The target is an Hpt (histidine phosphotransfer) domain-containing protein from Flammeovirgaceae; domains of this family typically relay phosphoryl groups in bacterial signalling. The binder is a minibinder of 65 residues.

Target sequence: MAISTYPMDFSFTDTLFEGDKEGYIDFLSISIDEFESDFPKLKVALEDKDSDLFSAVKHKFSTRLHTFNLDTLERFMADVGANYKEDVNSVDPTMAWAELERHLRNILDTLNEKLSEIKNN

Starting binder sequence: MSEEEEEEEEEIREEGKEKARELLKKSKNKSELYDKIFEVAREYRENPEEAEEFMVGIAEVLKEV

Folding the sequences together gives this model.
């Protein structure tokens, strides 16, 4: 699957950082670091059957997902979170993380591609 | 563009600057700052032209950070 086809929307951030290349680079770098270091805490939450941790991490990323219009991922996390809150055993942690990891990989690849584009312009 | 529209745009831009400065004071780090800015900007969407001008004000302050 081509990385450029992942539905990450940069229109809002393109507007915000218009004329501020260094600020955009800084923002994208921070976002990459957060997805790399904090998003995998969802895996820990799933493995430990920790519904509170899952909700906290989901909440932390909520605004960032909205910023990039990542609706499919947000819905998936909401569905997993709701099921997990009702019954921690209702969610298959291996299958749930496989889907979350697929999104994470695509997000990181897309963010790094965007960062490279900003740096080379 | 009329003189009245130009004055409204300047007022909205100033509102954006003031909000950005407020959020700078309330934010512990840049990540928190960016999230707060995105939340506020998304709330300002009833009029796209006003939202765009508000963002210009925010962006002017961000360049100083």
């Amino acid at each position: 699957m081509a990385i450029s086809t992942y539905p990450m929307d940069f229109s809002f951030t393109d507007t915000l950082f218009e004329g501020d290349k260094e600020g955009y680079i800084d923002f994208l770098s921070i976002s990459i670091d957060e997805f790399e270091s904090d998003f995998p805490k969802l895996k820990v939450a799933l493995e430990d059957k920790d519904s509170d941790l899952f909700s906290a991490v989901k909440h932390k990323f909520s605004t960032r997902l909205h910023t990039f219009n990542l609706d499919t991922l947000e819905r998936f996390m909401a569905d997993v979170g709701a099921n997990y809150k009702e019954d921690v055993n209702s969610v298959d942690p291996t299958m749930a993380w496989a889907e979350l990891e697929r999104h994470l990989r695509n997000i990181l690849d897309t963010l790094n591609e965007k960062l490279s584009e900003i740096k080379n312009n | 563009m009329s003189e009245e529209e130009e004055e409204e745009e300047e007022e909205i831009r100033e509102e954006g600057k003031e909000k950005a400065r407020e959020l700078l004071k309330k934010s512990k780090n840049k990540s928190e700052l960016y999230d707060k800015i995105f939340e506020v900007a998304r709330e300002y969407r009833e009029n796209p032209e006003e939202a765009e001008e508000f963002m210009v004000g925010i962006a002017e302050v961000l360049k100083e950070v």

All structures and binding effects described here are calculated; none has been measured.

The target site is mostly helical. It offers a nonpolar surface (Phe12, Leu16, Phe17, Phe27, Ile30), acidic residues (Asp26, Glu34) and a polar stretch (Thr63, Arg64, His66, Thr67), with a short loop at Glu18, Gly19 and Asp20. The binder covers it with its helices 2 and 3. In helix 2, Phe38 and Tyr34 lie against the nonpolar surface, while Lys30 and Asp35 form salt bridges with target Asp26 and Arg64. Helix 3 adds Met55 and Leu62, both against Leu16.

### Design 1: p.Ile58Gln

This mutation in binder helix 3 is computed to be unfavorable, and the starting design remains the best so far. Ile58 makes only marginal contact with target Leu16, and Gln58 makes none that lasts. The binder also shifts on the site: Lys30 loses its salt bridge with Asp26 and Ser31 its hydrogen bond to Glu34, although Tyr34 gains one to Asp20. A polar side chain probably suits the neighbourhood of Leu16 less well than isoleucine.

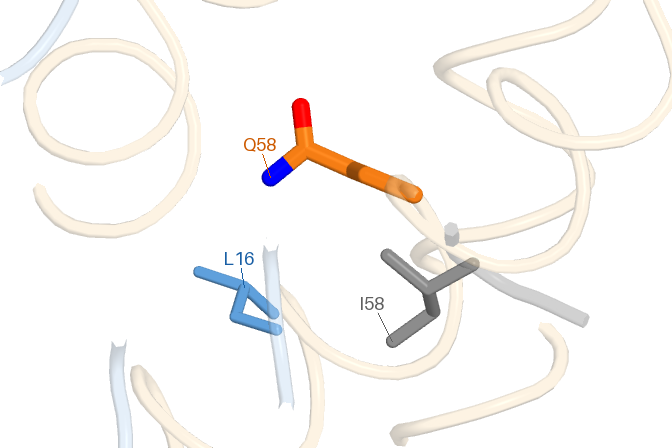
Close-up of p.Ile58Gln near target Leu16, with the old side chain in gray, the new one in orange and the target residue in blue. Dashes in these pictures mark polar contacts in a single prediction; the text follows the consensus of the predictions, so the two can differ.

### Design 2: p.Tyr44Arg

The modelled interface improves with this mutation near the end of helix 2, and Arg44 is carried forward. Neither Tyr44 nor Arg44 holds a steady contact with the target. The changes appear elsewhere: the backbone of Ser31 gains a hydrogen bond to target Arg64, and Phe38 moves from Leu16 and Phe27 towards Thr63 and His66. These contacts do not show how a residue away from the interface produces the gain.

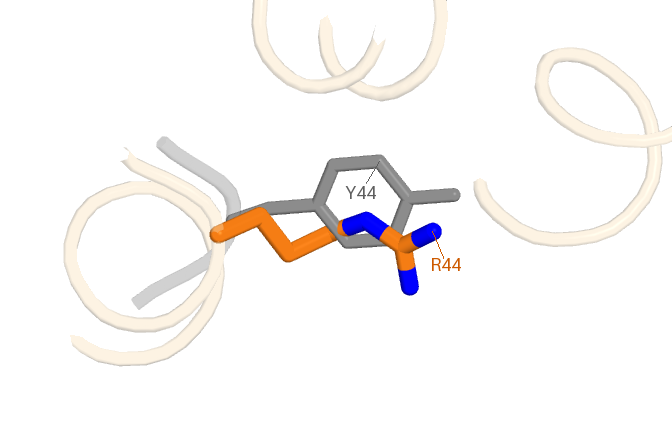
Close-up of p.Tyr44Arg, where no target residue lies close enough to be drawn.

### Design 3: p.Ser31Asn/p.Asp35Ser/p.Ala41Glu/p.Ala59Ile

The combination brings a large predicted loss and is not kept. In the best design so far, Ser31 hydrogen-bonds to target Glu34 and Arg64, Asp35 pairs with Arg64, Ala41 lies against Phe12, and Ala59 just reaches Leu16. For the mutated binder, the model finds no arrangement reliable enough to read contacts from. Serine at position 35 has no charge with which to keep the salt bridge to Arg64, a likely contributor, but the four mutations cannot be separated.

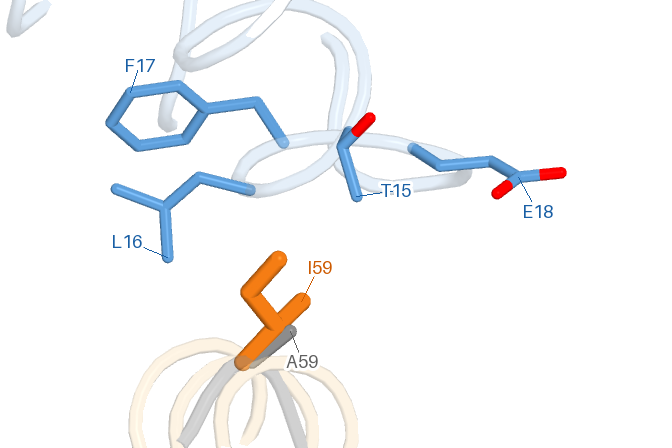
Close-up of p.Ala59Ile, laid onto the earlier design's pose, with target Thr15, Leu16, Phe17 and Glu18.

### Design 4: p.Lys30Arg/p.Ser31Asn/p.Phe38Met/p.Arg42Phe

These four helix 2 mutations are together predicted to be strongly deleterious, so the best design so far stands. The binder shifts, and Arg30 loses the contacts Lys30 makes with target Asp26 and Ile30. Asn31 touches Ile30 but no longer hydrogen-bonds to Glu34 or Arg64. Met38 gives up Phe12, Thr63 and His66 for Thr13 and Leu16, keeping Thr67, while Phe42 stacks against His66 without the hydrogen bond made by Arg42. Losing polar partners and an aromatic ring together plausibly weakens the interface; no single mutation can be blamed.

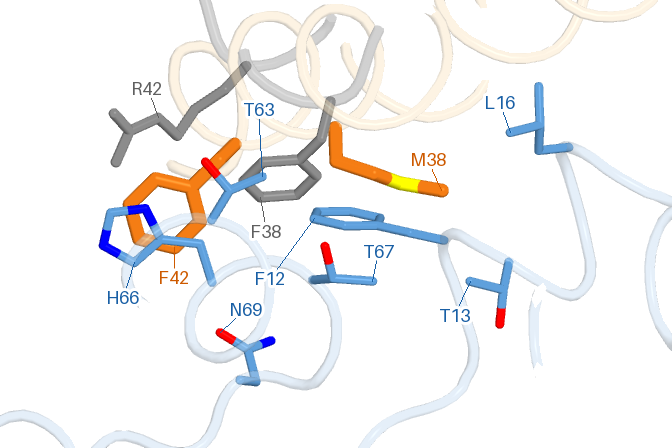
Close-up of p.Phe38Met and p.Arg42Phe among target residues including Phe12, Leu16, His66 and Thr67.

### Design 5: p.Glu39Met/p.Arg42Leu/p.Glu49Tyr/p.Met55Leu

A predicted loss follows from this set, and none of it is retained. Glu39 hydrogen-bonds to target Thr63, whereas Met39 only grazes it. Leu42 rests against His66 but lacks the hydrogen bond of Arg42. Position 49 has no steady contact in either form, and Leu55 exchanges Leu16 for Thr15 while keeping Phe12. Phe38 regains Leu16 and Phe27, yet Ser31 loses its hydrogen bonds to Arg64. Replacing polar side chains with nonpolar ones at 39 and 42 may account for part of the loss.

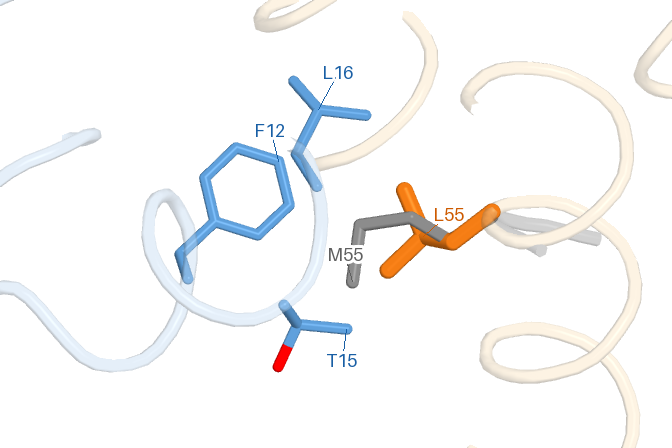
Close-up of p.Met55Leu with target Phe12, Thr15 and Leu16.

### Design 6: p.Glu39Lys

On its own, this helix 2 mutation is computed to be unfavorable; Glu39 stays. Lys39 still lies against target Thr63 but no longer hydrogen-bonds to it, and binder Arg42 loses its hydrogen bond to His66. The missing bond to Thr63 is a plausible reason for the result, since the remaining contact is much the same.

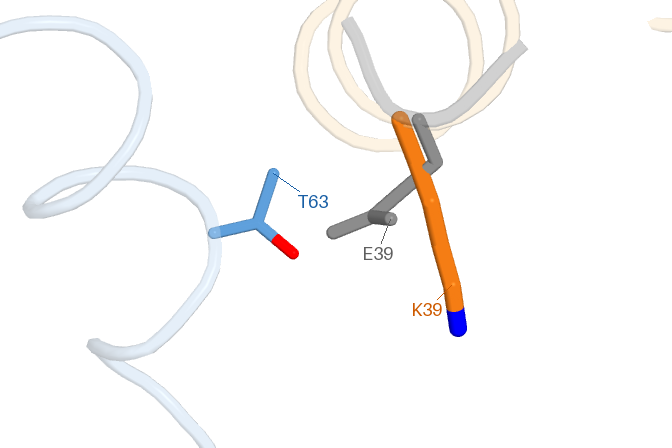
Close-up of p.Glu39Lys beside target Thr63.

### Design 7: p.Phe54Leu/p.Met55Leu

The modelled interface deteriorates with this helix 3 pair, which is set aside. Position 54 makes no steady contact with the target before or after. Leu55 keeps Phe12 and gains Thr15 but leaves Leu16, which Leu62 also abandons. Ala41 loses Phe12 and Glu39 its packing against Thr63, while Arg42 gains contact with His66. Thinner nonpolar cover over Leu16 probably matters, though the pair does not show which mutation causes it.

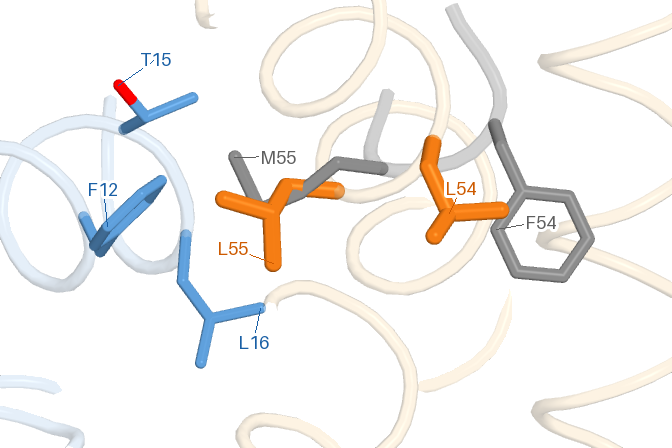
Close-up of p.Phe54Leu and p.Met55Leu with target Phe12, Thr15 and Leu16.

### Design 8: p.Lys30Arg/p.Met55Leu

This pair is predicted to be beneficial, and both mutations enter the best design so far. Arg30, in helix 2, keeps the salt bridge with target Asp26 and the contact with Ile30 that Lys30 made. In helix 3, Leu55 retains Phe12 and Leu16 and adds Thr15. Both replacements preserve the character of the original side chain, positive at 30 and nonpolar at 55, which likely lets the existing contacts survive. How the gain divides between them is unknown.

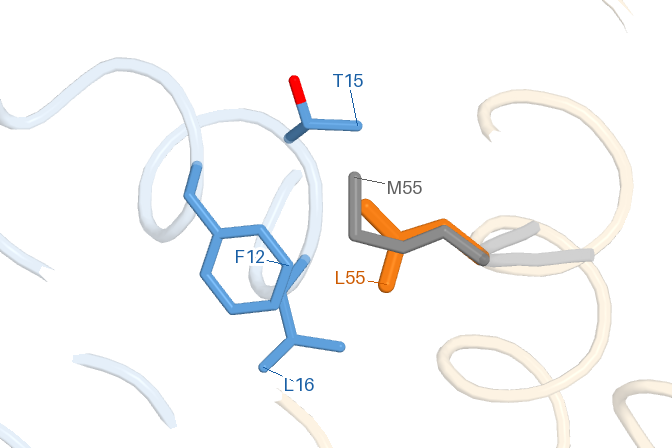
Close-up of p.Met55Leu with target Phe12, Thr15 and Leu16.

### Design 9: p.Lys19Val/p.Glu39Gln/p.Val56Lys/p.Ala59Gly

Together these mutations give a predicted gain, and all four are carried forward. Position 19, in helix 1, is away from the target in both forms. Gln39 keeps the hydrogen bond and packing of Glu39 at Thr63. In helix 3, Lys56 comes just within reach of Thr15 and Glu18, while Gly59 retreats from Leu16. Elsewhere, Phe38 gains Thr13 and Leu16 but leaves Thr63, Tyr34 gains Ile30, and Ser31 loses its hydrogen bonds to Arg64. The fuller nonpolar contact of Phe38 and Tyr34 may outweigh that loss, but the credit cannot be assigned to one mutation.

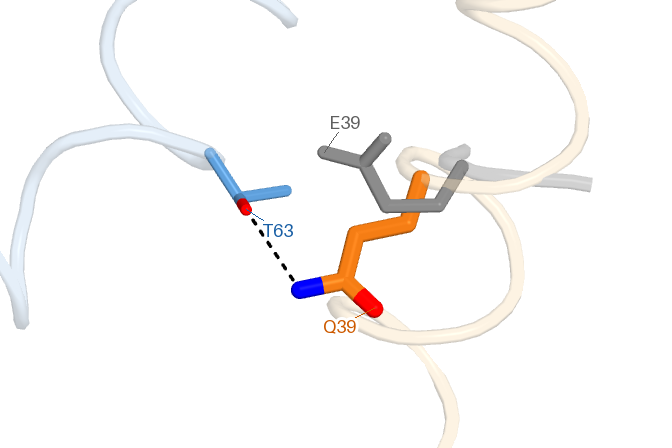
Close-up of p.Glu39Gln beside target Thr63.

### Design 10: p.Lys56Ala/p.Leu62Ala

Both mutations shorten side chains in helix 3, and the result is a large predicted loss; Lys56 and Leu62 remain. Before the change, Lys56 has slight contact with target Thr15 and Glu18, and Leu62 lies against Leu16. Afterwards no dependable binding arrangement is predicted, so there are no new contacts to compare. Alanine offers less nonpolar surface to Leu16 than leucine does, which makes position 62 a reasonable suspect, though not an isolated one.

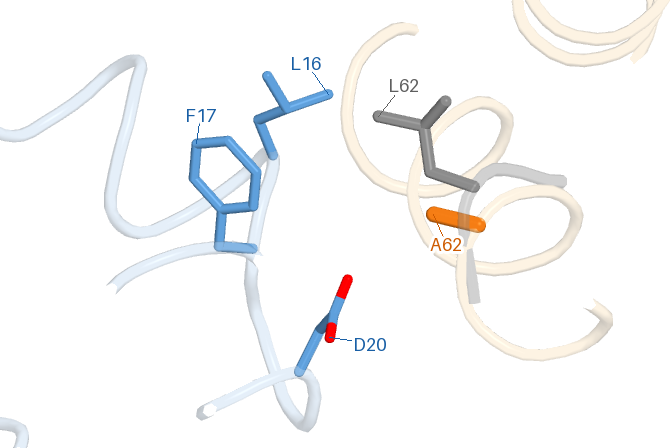
Close-up of p.Leu62Ala, laid onto the earlier design's pose, with target Leu16, Phe17 and Asp20.

### Design 11: p.Phe38Asn

Tested alone in the middle of helix 2, this mutation is predicted to be deleterious, and Phe38 is kept. Phe38 spans target Phe12, Thr13, Leu16, Phe27 and Thr67. Asn38 holds on to Phe12 and Thr67, adds Thr63 and forms a hydrogen bond to Thr67, but loses Thr13, Leu16 and Phe27. Lys63 also loses its side-chain hydrogen bond to the backbone of Glu18. The new hydrogen bond apparently does not repay the loss of a large aromatic side chain on a nonpolar surface.

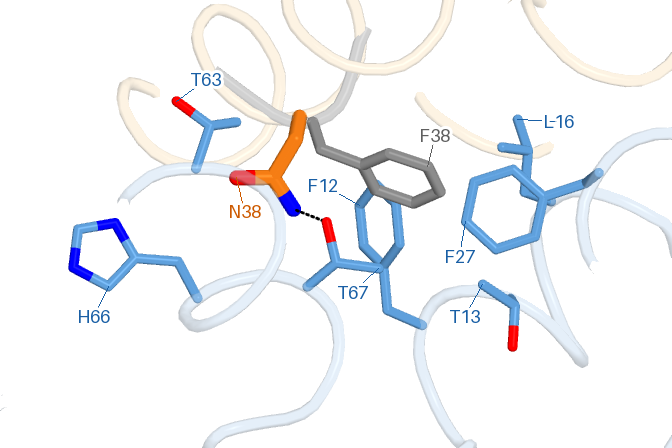
Close-up of p.Phe38Asn with target residues including Phe12, Leu16, Phe27 and Thr67.

### Design 12: p.Tyr34Ile/p.Arg42Lys/p.Leu55Val/p.Lys56Glu

The modelled interface deteriorates severely, and the best design so far is unchanged. In that design, Tyr34 lies against target Phe17, Phe27 and Ile30 and hydrogen-bonds to Asp26; Arg42 engages His66; Leu55 covers Phe12, Thr15 and Leu16; and Lys56 lightly meets Thr15 and Glu18. The mutated binder has no trustworthy predicted placement. Isoleucine has neither the ring nor the hydroxyl group of Tyr34, a probable handicap, but the other three mutations may contribute.

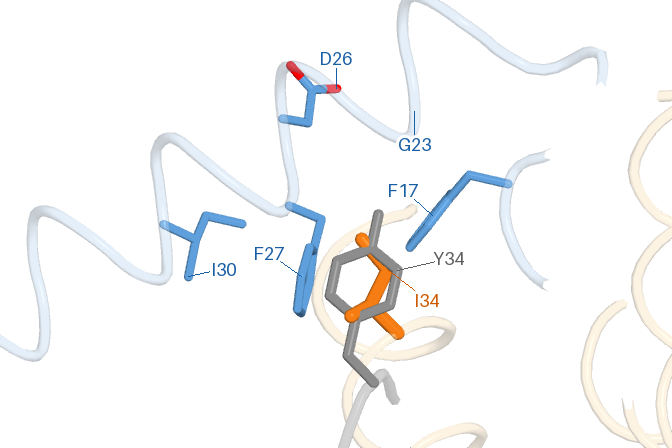
Close-up of p.Tyr34Ile with target Phe17, Gly23, Asp26, Phe27 and Ile30.

### Design 13: p.Glu52Lys/p.Lys56Leu

This helix 3 pair is predicted to be neutral and is not carried forward. Residue 52 grazes target Thr15 as either glutamate or lysine, despite the reversed charge. Leu56 sits more firmly against Thr15 and Glu18 than Lys56 does. The closer contact brings no predicted benefit, perhaps because burying leucine beside a charged glutamate gains little.

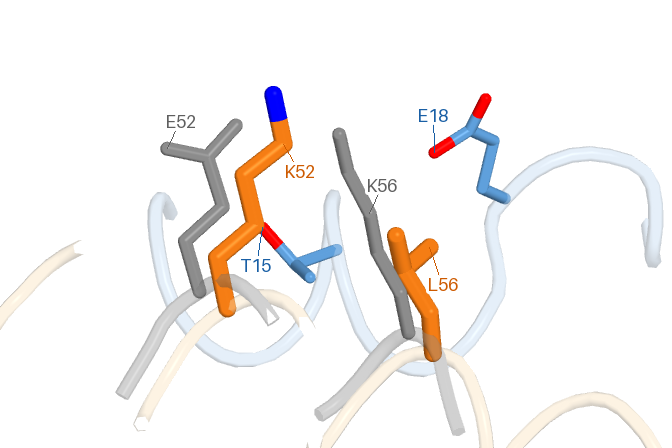
Close-up of p.Glu52Lys and p.Lys56Leu with target Thr15 and Glu18.

### Design 14: p.Ala51Thr/p.Ile58Gln

The pair is computed to be favorable, and both mutations join the best design so far. Thr51, in helix 3, lies against target Phe12, which Ala51 does not reach. Gln58 has weaker contact with Leu16 than Ile58, while Ser31 regains a hydrogen bond to Arg64. The larger threonine side chain probably helps through Phe12. Ile58Gln alone is unfavorable in the starting design, but the background here differs, so its own share remains unclear.

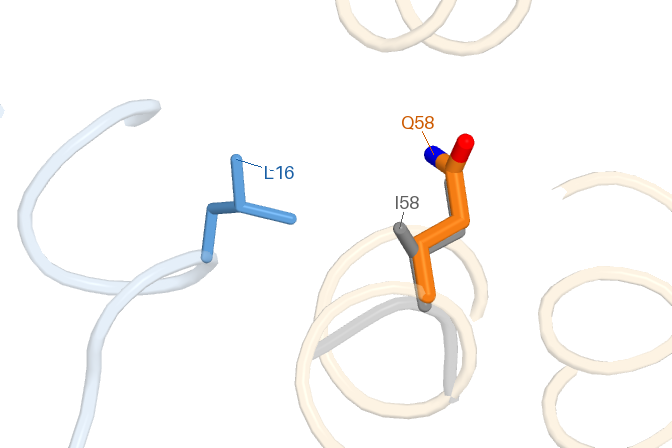
Close-up of p.Ile58Gln near target Leu16.

### Design 15: p.Lys56Asp/p.Gln58Tyr

A large predicted loss accompanies these two helix 3 mutations, and Lys56 and Gln58 are retained. Both residues begin with only slight contacts, Lys56 at target Thr15 and Glu18 and Gln58 at Leu16. The prediction yields no reliable position for the new side chains. Aspartate places a negative charge near Glu18, where repulsion is plausible, but the effect of the bulkier Tyr58 cannot be separated from it.

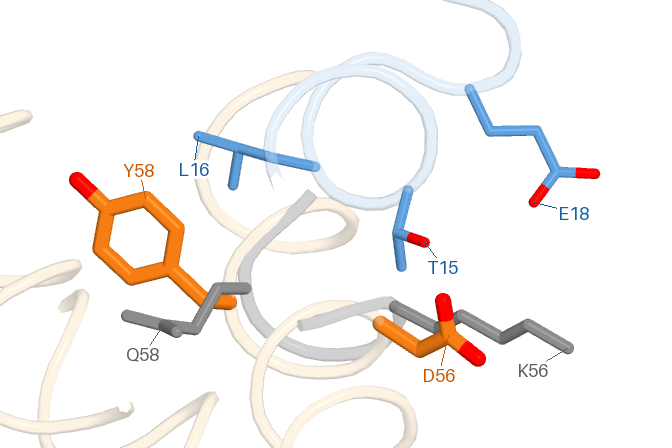
Close-up of p.Lys56Asp and p.Gln58Tyr with target Thr15, Leu16 and Glu18.

### Design 16: p.Val40Ala/p.Glu46Phe

These mutations are together predicted to be strongly deleterious, and neither is kept. Val40 is in helix 2 and Glu46 in the loop after it; neither position holds a steady contact with the target before or after mutation. The only change recorded at the interface is that Asp35 no longer lies against target Thr63. That seems too small to explain so large a loss, and the cause remains open.

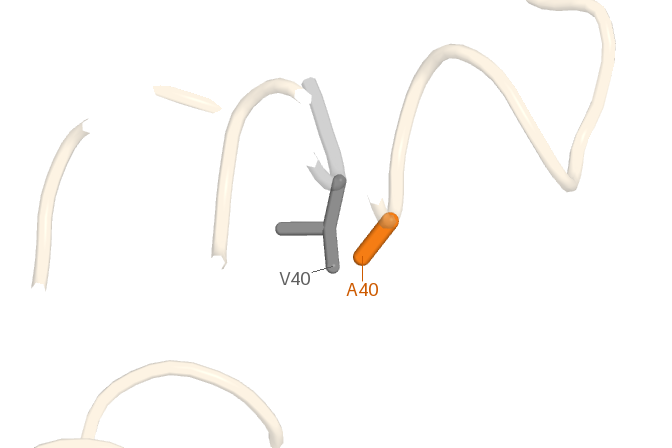
Close-up of p.Val40Ala, with the old binder laid onto the new pose and no target residue close enough to be drawn.

### The best design overall

The best design overall is the one reached with p.Ala51Thr/p.Ile58Gln. It also carries p.Lys19Val, p.Lys30Arg, p.Glu39Gln, p.Tyr44Arg, p.Met55Leu, p.Val56Lys and p.Ala59Gly, and its predicted gain over the starting design is large.

Final binder sequence: MSEEEEEEEEEIREEGKEVARELLKKSKNRSELYDKIFQVARERRENPEETEEFLKGQGEVLKEV

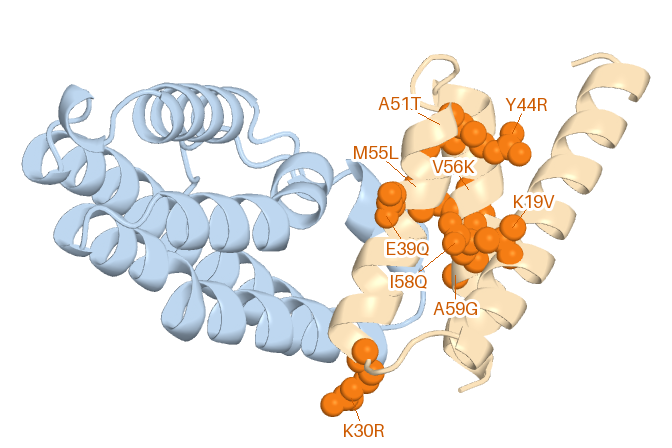
The whole final complex, with the target in pale blue, the binder in pale orange and the side chains that differ from the start shown as orange spheres.

### What this target wants from a binder

The predictions favor a helix 2 that combines a nonpolar centre with well-placed polar partners. Position 38 calls for a large aromatic side chain over Phe12, Leu16 and Phe27; asparagine alone is unfavorable there, and methionine appears only in a losing combination. Tyr34 suits the site through both its ring and its hydrogen bond to Asp26, although its replacement is tested only alongside other mutations.

Charge should complement the target: a positive residue at 30 for Asp26, and a negative one at 35 for Arg64. Arginine at 30 occurs in both a losing and a winning combination, so the support for it is conditional. Ser31 and Arg42 are best left in place, as every combination that changes them loses. Position 39 needs a side chain that keeps the hydrogen bond to Thr63, as glutamate and glutamine do and lysine does not.

In helix 3, the predictions favor leucine at 55 and 62 against Leu16, and threonine at 51 against Phe12, all with the doubt that attaches to grouped mutations. Position 56 tolerates lysine or leucine, but acidic residues near Glu18 appear only in strongly losing combinations and are best avoided. Finally, residues without target contact still deserve care: Tyr44Arg is favorable, while the pair at 40 and 46 is strongly unfavorable, and the contacts explain neither result.